# Swap by swap: a nanobody against a fungal SGNH esterase protein

The target is an SGNH hydrolase-type esterase domain-containing protein from Eurotiales.

Target sequence: MPLKILCFGNSLTAGFRSYGIEPNHPYALALKEQVLSAELDPSTLGADDGQIEIDVEGQPGDLVNCPPGRFLERMKRRLDTKTYDWVIVLGGTNDLGYGSFTPDEIYTGLKTTWSQALTSSPTTKILALTVPECAYRSQKLDRNRDALNKLILEHKEDRFYTFDLKSAIPYHTMDEQRREQIWDDGLHFTDKGYDLMGEIIAVRLLEILTRSST

Starting nanobody, numbered sequentially rather than by an antibody scheme: QVQLVESGGGLVQAGGSLRLACIASGRTDSLYVMAWFRQAPGKEREFVAAISLINGRTYYGESVKGRFTISRDNAKNTVYLQMNRLKPEDTAVYFCAARGKLFDASVAPENFDFWGQGTQVTVSS

Predicted starting complex, target first:
Amino acid sequence: MPLKILCFGNSLTAGFRSYGIEPNHPYALALKEQVLSAELDPSTLGADDGQIEIDVEGQPGDLVNCPPGRFLERMKRRLDTKTYDWVIVLGGTNDLGYGSFTPDEIYTGLKTTWSQALTSSPTTKILALTVPECAYRSQKLDRNRDALNKLILEHKEDRFYTFDLKSAIPYHTMDEQRREQIWDDGLHFTDKGYDLMGEIIAVRLLEILTRSST
Amino acid sequence: QVQLVESGGGLVQAGGSLRLACIASGRTDSLYVMAWFRQAPGKEREFVAAISLINGRTYYGESVKGRFTISRDNAKNTVYLQMNRLKPEDTAVYFCAARGKLFDASVAPENFDFWGQGTQVTVSS
């Protein structure tokens, strides 16, 4: 049995770039490569054959808040067909940008989505990612993003883990030359940016897997 | 409130060049992307080129890549489309478009908030 991972979210999970002109380049590609390259024992990896199977479920433009979003529906659909060891969730970017949803409303929608995954099996785990920055700035957006990200990071539940993606790949404090390499349009990444995202998520996942084995 | 005014259209011989300009006015500080589209008679509006107003990155439709160049002036209020090696198939009304939304949108026409009136480009054989 391989380690089964679902990467779930919106455009940043799908690997959307170049306004859709170029093929998507999801972070799942680098995530898989990086975890495999660590050569963990099958028991530490949680995979009998030492293999990793990753499904990508990213829908550009979708919202965590349902309605009008379809986050919960898409999660239910994936879970109806397959059991996962890990579900990595990134959501809230579009809800924050929409402007009519509060951090608490978005957090409630995330909790509902996480609960679907956690109750789908007794062993399924969540890795919840914080919402990254974007080039657009307003005091309201920045405050709401920080409030949502705090709620995510402070959430405590069995089989629930977090990673502070926002801090790991900044926009406004990143060196300009590096920003040009990593960020595409000020909201989405380049192919190199999605590879970086996959690599740093892999570091977090490997940390969790190796801690659990002790 | 953003207004877009195109200029530079006209009649040109095949193999020739033309330079379109799009001047944006109003609350242009909220714009993230400016783009050119074109529409030939009986056809749907086609993406031509886009430029990010955040970082200057440019994007091209497959049919014009290598022949057309989108650029902007340093004041960020004017976007140009340099059209080289023009073909009769490039004959169309060319529209300037702009987008004030950053979030999750492709270069489909429905994702652009502001549009110019269009300028005719006719390429004769």

None of these binders has been made or assayed, so every structure and outcome is a prediction.

## V107T

V107T, in CDR3, is less likely to bind, by the model. The valine rests against target Y19 and I21, and its backbone hydrogen-bonds to that of Y19. Threonine has a similar shape but puts a hydroxyl in this nonpolar contact, which may be the cost, although the mutant cannot be placed reliably enough to tell. The starting nanobody remains the parent sequence.

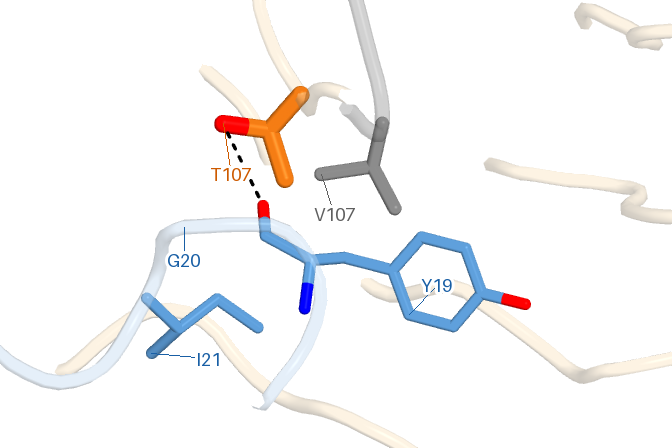
V107T beside target Y19, G20 and I21, with the old side chain gray, the new one orange and target residues blue. In every panel, a dashed line is a polar contact in that particular model; a bond that most other predictions lack is treated as absent in the text.

## G100P+K101Y+F103L

The CDR3 mutant G100P+K101Y+F103L gives a predicted loss and is dropped. Binder F103 lies against target G97 and L187, whereas the smaller leucine only grazes L187 and H188. Binder positions 100 and 101 make no lasting contact before or after, and neighboring L102 lets go of target Y136. Packing seems to be given up for nothing in return, but no single swap can be blamed.

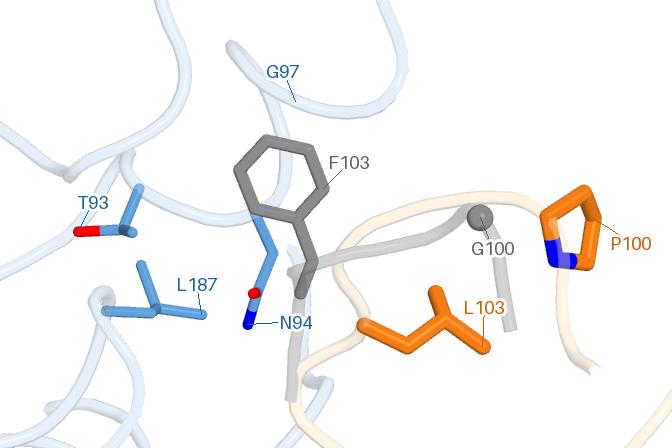
F103L and G100P, with target T93, N94, G97 and L187.

## L31R+K101Y+F103L

With L31R+K101Y+F103L, the modelled interface improves. Neither L31 in CDR1 nor K101 in CDR3 holds the target steadily, but both replacements settle against target Y136. Binder Y101 also meets target G186 and hydrogen-bonds to the backbone of G186 and L187.

Around them, binder I54 gains contact with target Y136 as binder Y32 loses it, and binder D104 adds a backbone hydrogen bond with target G61. The gains apparently outweigh the packing lost at binder position 103. All three swaps enter the parent sequence.

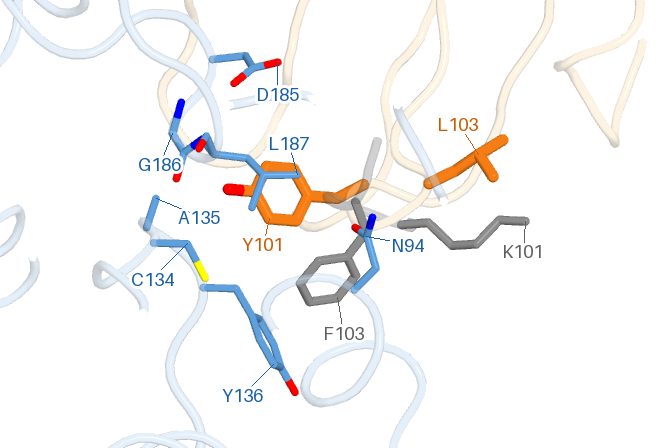
K101Y and F103L near target N94, Y136 and D185 to L187.

## G100P

Adding G100P alone brings a predicted gain, and it is kept. Neither glycine nor proline has a stable contact here, so contacts don't explain the result. Proline may stiffen CDR3 in a useful shape.

This parent sequence differs from the unsuccessful G100P+K101Y+F103L mutant only by L31R, which suggests that the CDR1 contact with target Y136 matters in this background.

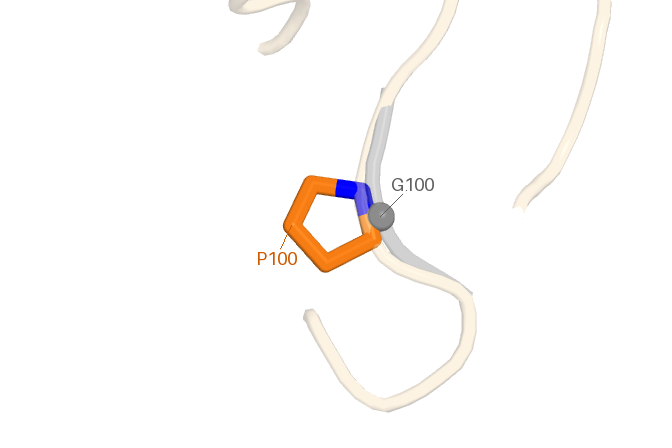
G100P, with no target residue near enough to draw.

## N55Y

The CDR2 swap N55Y makes the nanobody less likely to bind, by the model, and is not kept. Asparagine hydrogen-bonds to the backbone of target D184. Tyrosine bonds to the backbone of target W183 instead and leans on Y171, D184 and D185, while binder R57 picks up the D184 backbone. The added contacts don't account for a loss, though the ring may fit this acidic loop less comfortably than a small amide.

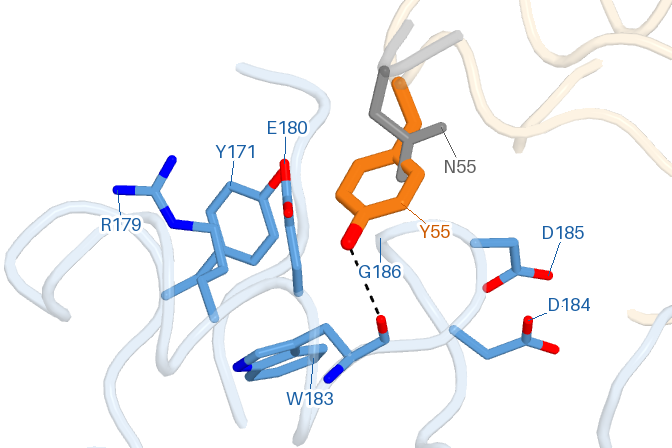
N55Y among target Y171, W183, D184 and D185.

## Y101K

Reverting with Y101K is a predicted loss. The tyrosine covers target Y136 and G186 and hydrogen-bonds to the backbone of D185, G186 and L187. Lysine finds no steady partner, and binder L102 slips off target Y136 too. This isolates Y101 as a contributor, probably because a rigid ring with a hydroxyl can pack and hydrogen-bond at once. The tyrosine stays.

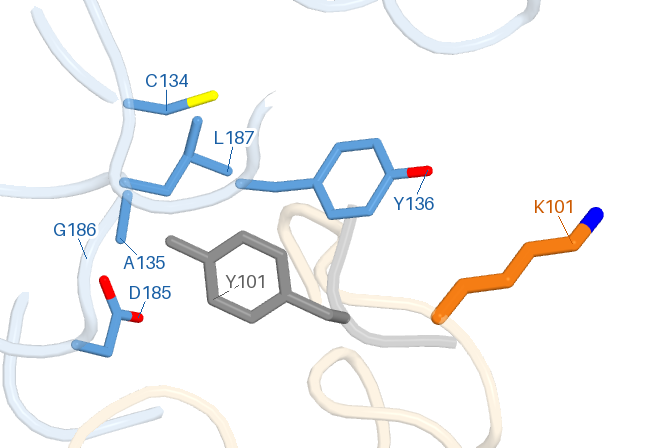
Y101K facing target Y136, D185, G186 and L187.

## S106F

The modelled interface deteriorates sharply with S106F in CDR3. Serine sits against target F16, and phenylalanine keeps that contact while also reaching G20. Elsewhere, though, binder Y101 loses its bond to the target D185 backbone, and binder D104 stops packing against target N94. The bulky ring plausibly displaces the loop, and the parent sequence keeps serine.

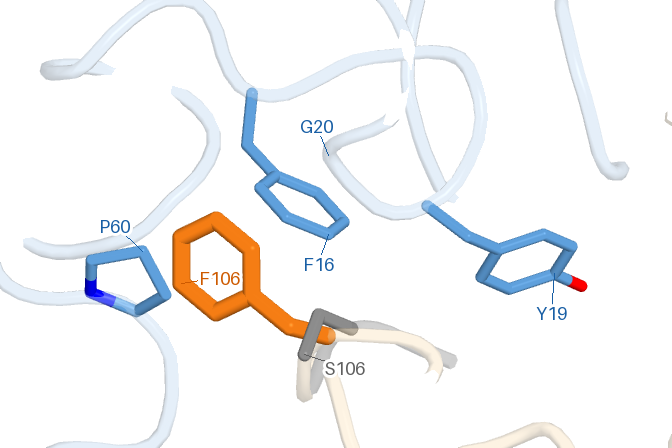
S106F next to target F16, Y19, G20 and P60.

## R99L

R99L produces a large predicted loss and is discarded. This CDR3 arginine only brushes target Y19, and leucine makes no lasting contact, so the direct change explains little. Farther along the loop, binder Y101 loses its bond to target D185, and binder D104 loses its backbone pairing with target G61 and its packing against N94. The arginine may therefore support the shape of CDR3.

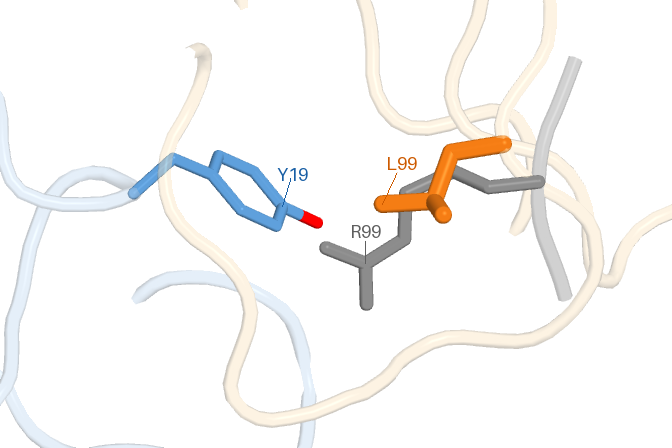
R99L alongside target Y19.

## D104E

By the model, the D104E mutant is far less likely to bind. In CDR3, the aspartate hydrogen-bonds to target S11, N94 and H188, nestles against P60 and G61, and pairs its backbone with that of G61. Glutamate still bonds to target S11 and G61 but loses the backbone pairing and the bonds to N94 and H188. Binder Y101, L102 and S106 shed contacts as well. With the charge unchanged, the extra methylene is the likely problem in this polar pocket. Aspartate stays.

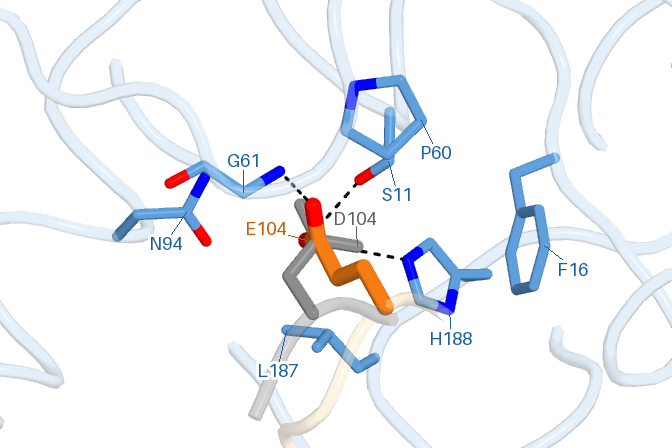
D104E amid target S11, P60, G61, N94 and H188.

## R31K+N55Y+Y101L

Combining R31K+N55Y+Y101L gives a large predicted loss. Binder K31 and I54 both lack contact with target Y136. Binder L101, which has no hydroxyl, merely skims target Y19 and D185, and binder Y55 trades the bond to target D184 for contacts with R179 and E180. A weaker hold around target Y136 is a reasonable explanation, but the swaps' shares can't be separated, and none is kept.

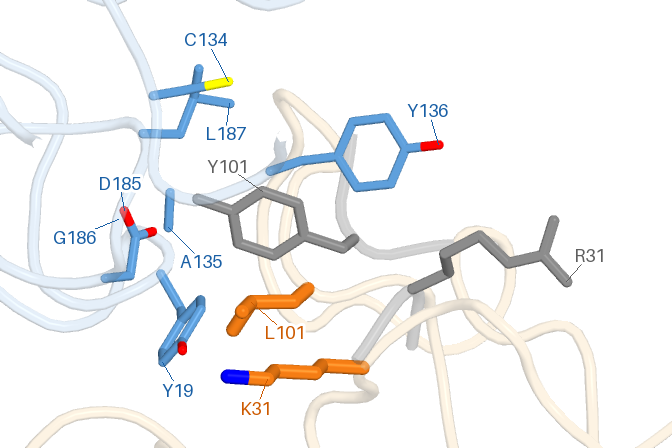
Y101L and R31K, with target Y19, Y136 and D185 to L187.

## Y101M+D104N+S106N

Under Y101M+D104N+S106N, the modelled interface deteriorates. Methionine preserves packing against target Y136 and G186 but none of tyrosine's bonds to the target backbone. Binder N104 retains most of aspartate's network, giving up the charge and a side-chain bond to target G61, while binder N106 still meets target F16. Since the packing survives, lost polar interactions are the likelier cause. The parent sequence is unchanged.

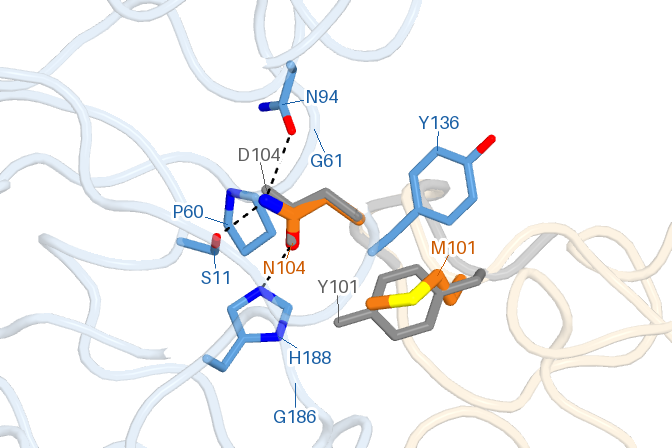
D104N and Y101M, with target S11, G61, N94, Y136, G186 and H188.

## S52T

S52T, in CDR2, is more likely to bind, by the model. Serine makes only glancing contact with target Y19 and D185, whereas threonine hydrogen-bonds to Y19. Binder R57 also regains its bond to the target D184 backbone, though binder Y101 no longer packs against target G186. The added methyl may hold the hydroxyl in a useful orientation. T52 joins the parent sequence.

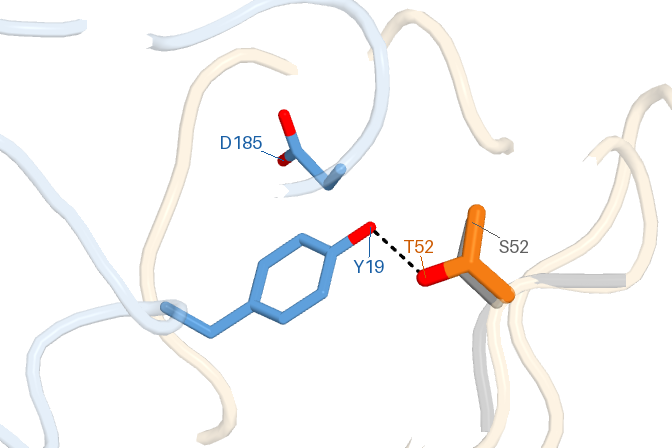
S52T beside target Y19 and D185.

## R31N

Predicted binding is essentially unchanged by R31N. Asparagine lies against target Y136 as arginine does, which suggests that this contact needs neither a positive charge nor a long side chain. With no clear gain, the parent sequence keeps arginine.

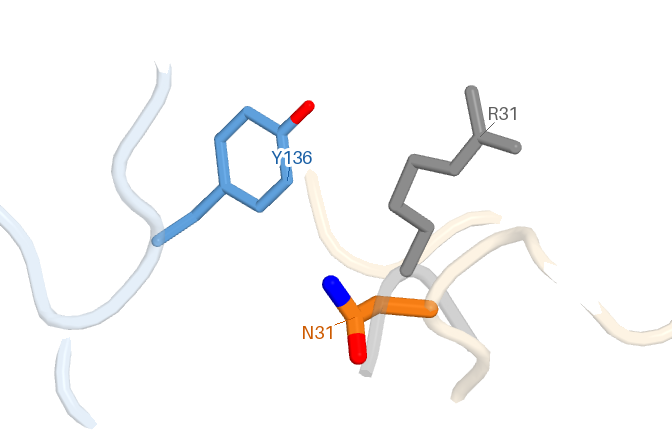
R31N next to target Y136.

## Y59I

A large predicted loss follows Y59I in CDR2. Tyrosine spans target S18, Y19 and D184 and hydrogen-bonds to D184, while isoleucine reaches only Y19 and I21. CDR3 is affected too: binder Y101, L102 and D104 lose interactions with target D185, Y136 and N94, respectively. Despite some new contacts from binder R57 and Y101, a short nonpolar side chain seems unable to replace this bridge between target loops. Tyrosine is retained.

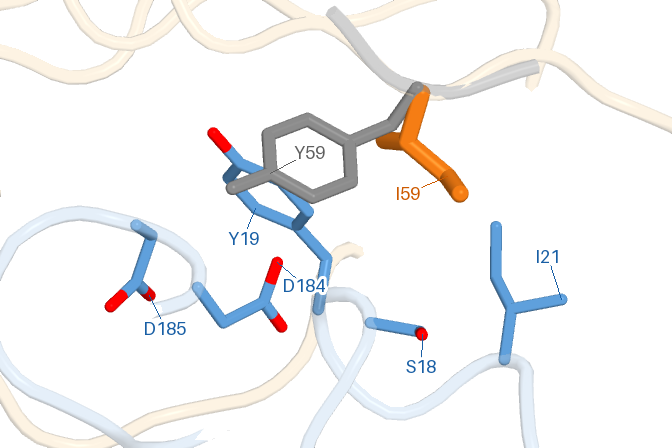
Y59I with target S18, Y19, I21, D184 and D185.

## R57I

R57I leaves the nanobody far less likely to bind, by the model, and is rejected. This CDR2 arginine forms a salt bridge with target D184 and hydrogen-bonds to the backbone of E180, W183 and D184. The mutant has no dependable placement, so its contacts are unknown. An isoleucine side chain offers neither charge nor hydrogen-bond donors, which probably accounts for the result.

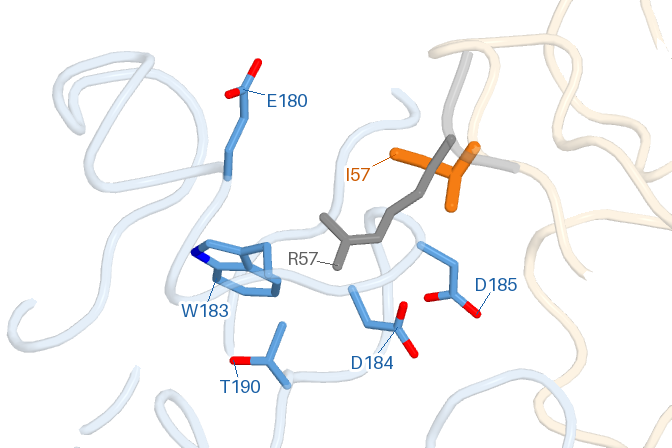
R57I near target E180, W183, D184 and D185.

## N55H+R57L+S106T

The modelled interface deteriorates badly with N55H+R57L+S106T, and the mutant is set aside. In the parent sequence, N55 lightly touches the target around D184, R57 forms its salt bridge, and S106 meets target F16. How the mutant sits is uncertain. Removal of the arginine is the leading suspect, given R57I, but the other swaps may contribute.

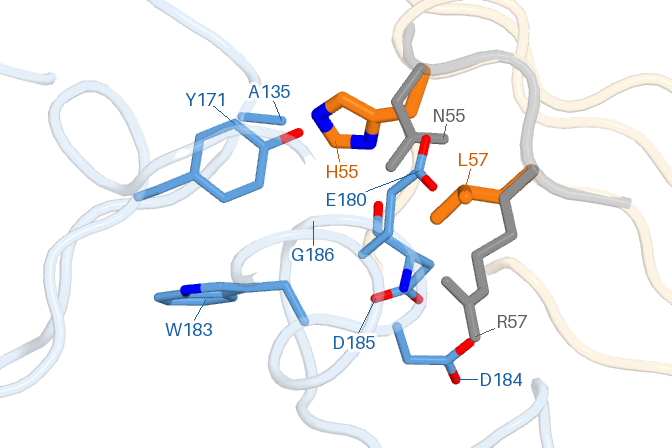
R57L and N55H, laid onto the parent sequence's pose, with target Y171, E180, W183 and D184.

## S30H+V33L+R57I

S30H+V33L+R57I is a large predicted loss, with no trustworthy binding geometry. Before the swaps, binder S30 grazes target Y136, binder V33 rests on target Y19, and binder R57 grips the target's D184 loop. R57I is very costly alone, so this mutant says little about the two CDR1 swaps. None is carried forward.

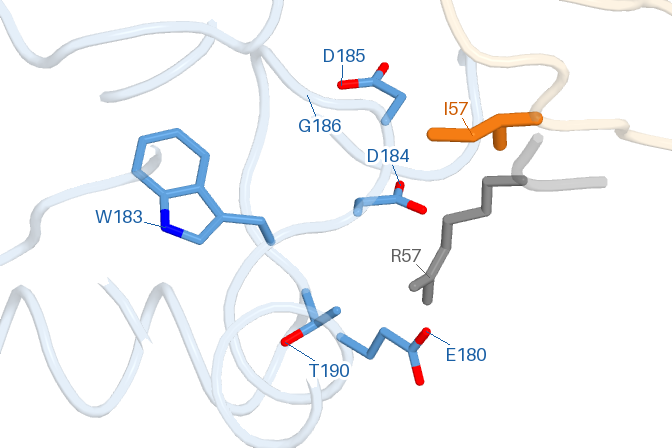
R57I with target E180, W183, D184, G186 and T190.

## L31R+S52T+G100P+K101Y+F103L

The best design overall carries L31R+S52T+G100P+K101Y+F103L. By the model, it is far more likely to bind than the starting nanobody, and its interface is predicted with confidence.

Final sequence: QVQLVESGGGLVQAGGSLRLACIASGRTDSRYVMAWFRQAPGKEREFVAAITLINGRTYYGESVKGRFTISRDNAKNTVYLQMNRLKPEDTAVYFCAARPYLLDASVAPENFDFWGQGTQVTVSS

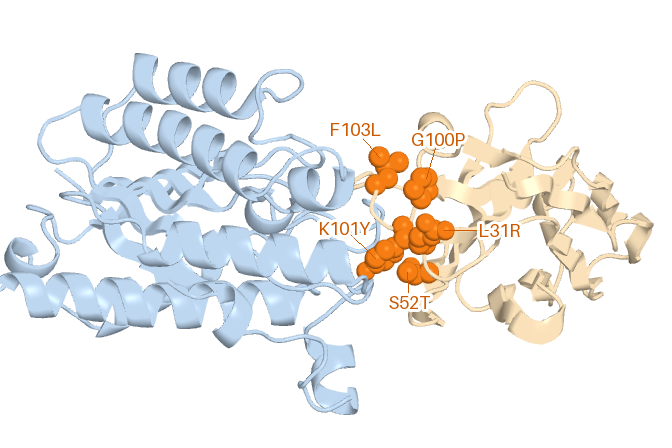
The whole final complex, with the target pale blue, the binder pale orange and side chains that differ from the start as orange spheres.

## What this target wants from a binder

In CDR2, the predictions favor arginine at 57 for target D184 and the nearby backbone, tyrosine at 59 to bridge target Y19 and D184, and threonine at 52 to hydrogen-bond with target Y19. In CDR3, they favor aspartate at 104 for the pocket of target S11, N94 and H188, tyrosine at 101 for target Y136 and the D185 to L187 backbone, and nonpolar valine at 107 against target Y19 and I21. Binder position 31 does best when it reaches target Y136, as arginine and asparagine both do.

The predictions also favor binder R99 and P100, perhaps for loop shape, while F103L is never assessed alone. They argue against aromatic bulk at binder positions 55 and 106, a longer acid at 104, and aliphatic replacements at 57, 59 or 99. A swap is best judged across the whole interface, because a new local contact can come at the expense of hydrogen bonds several residues away.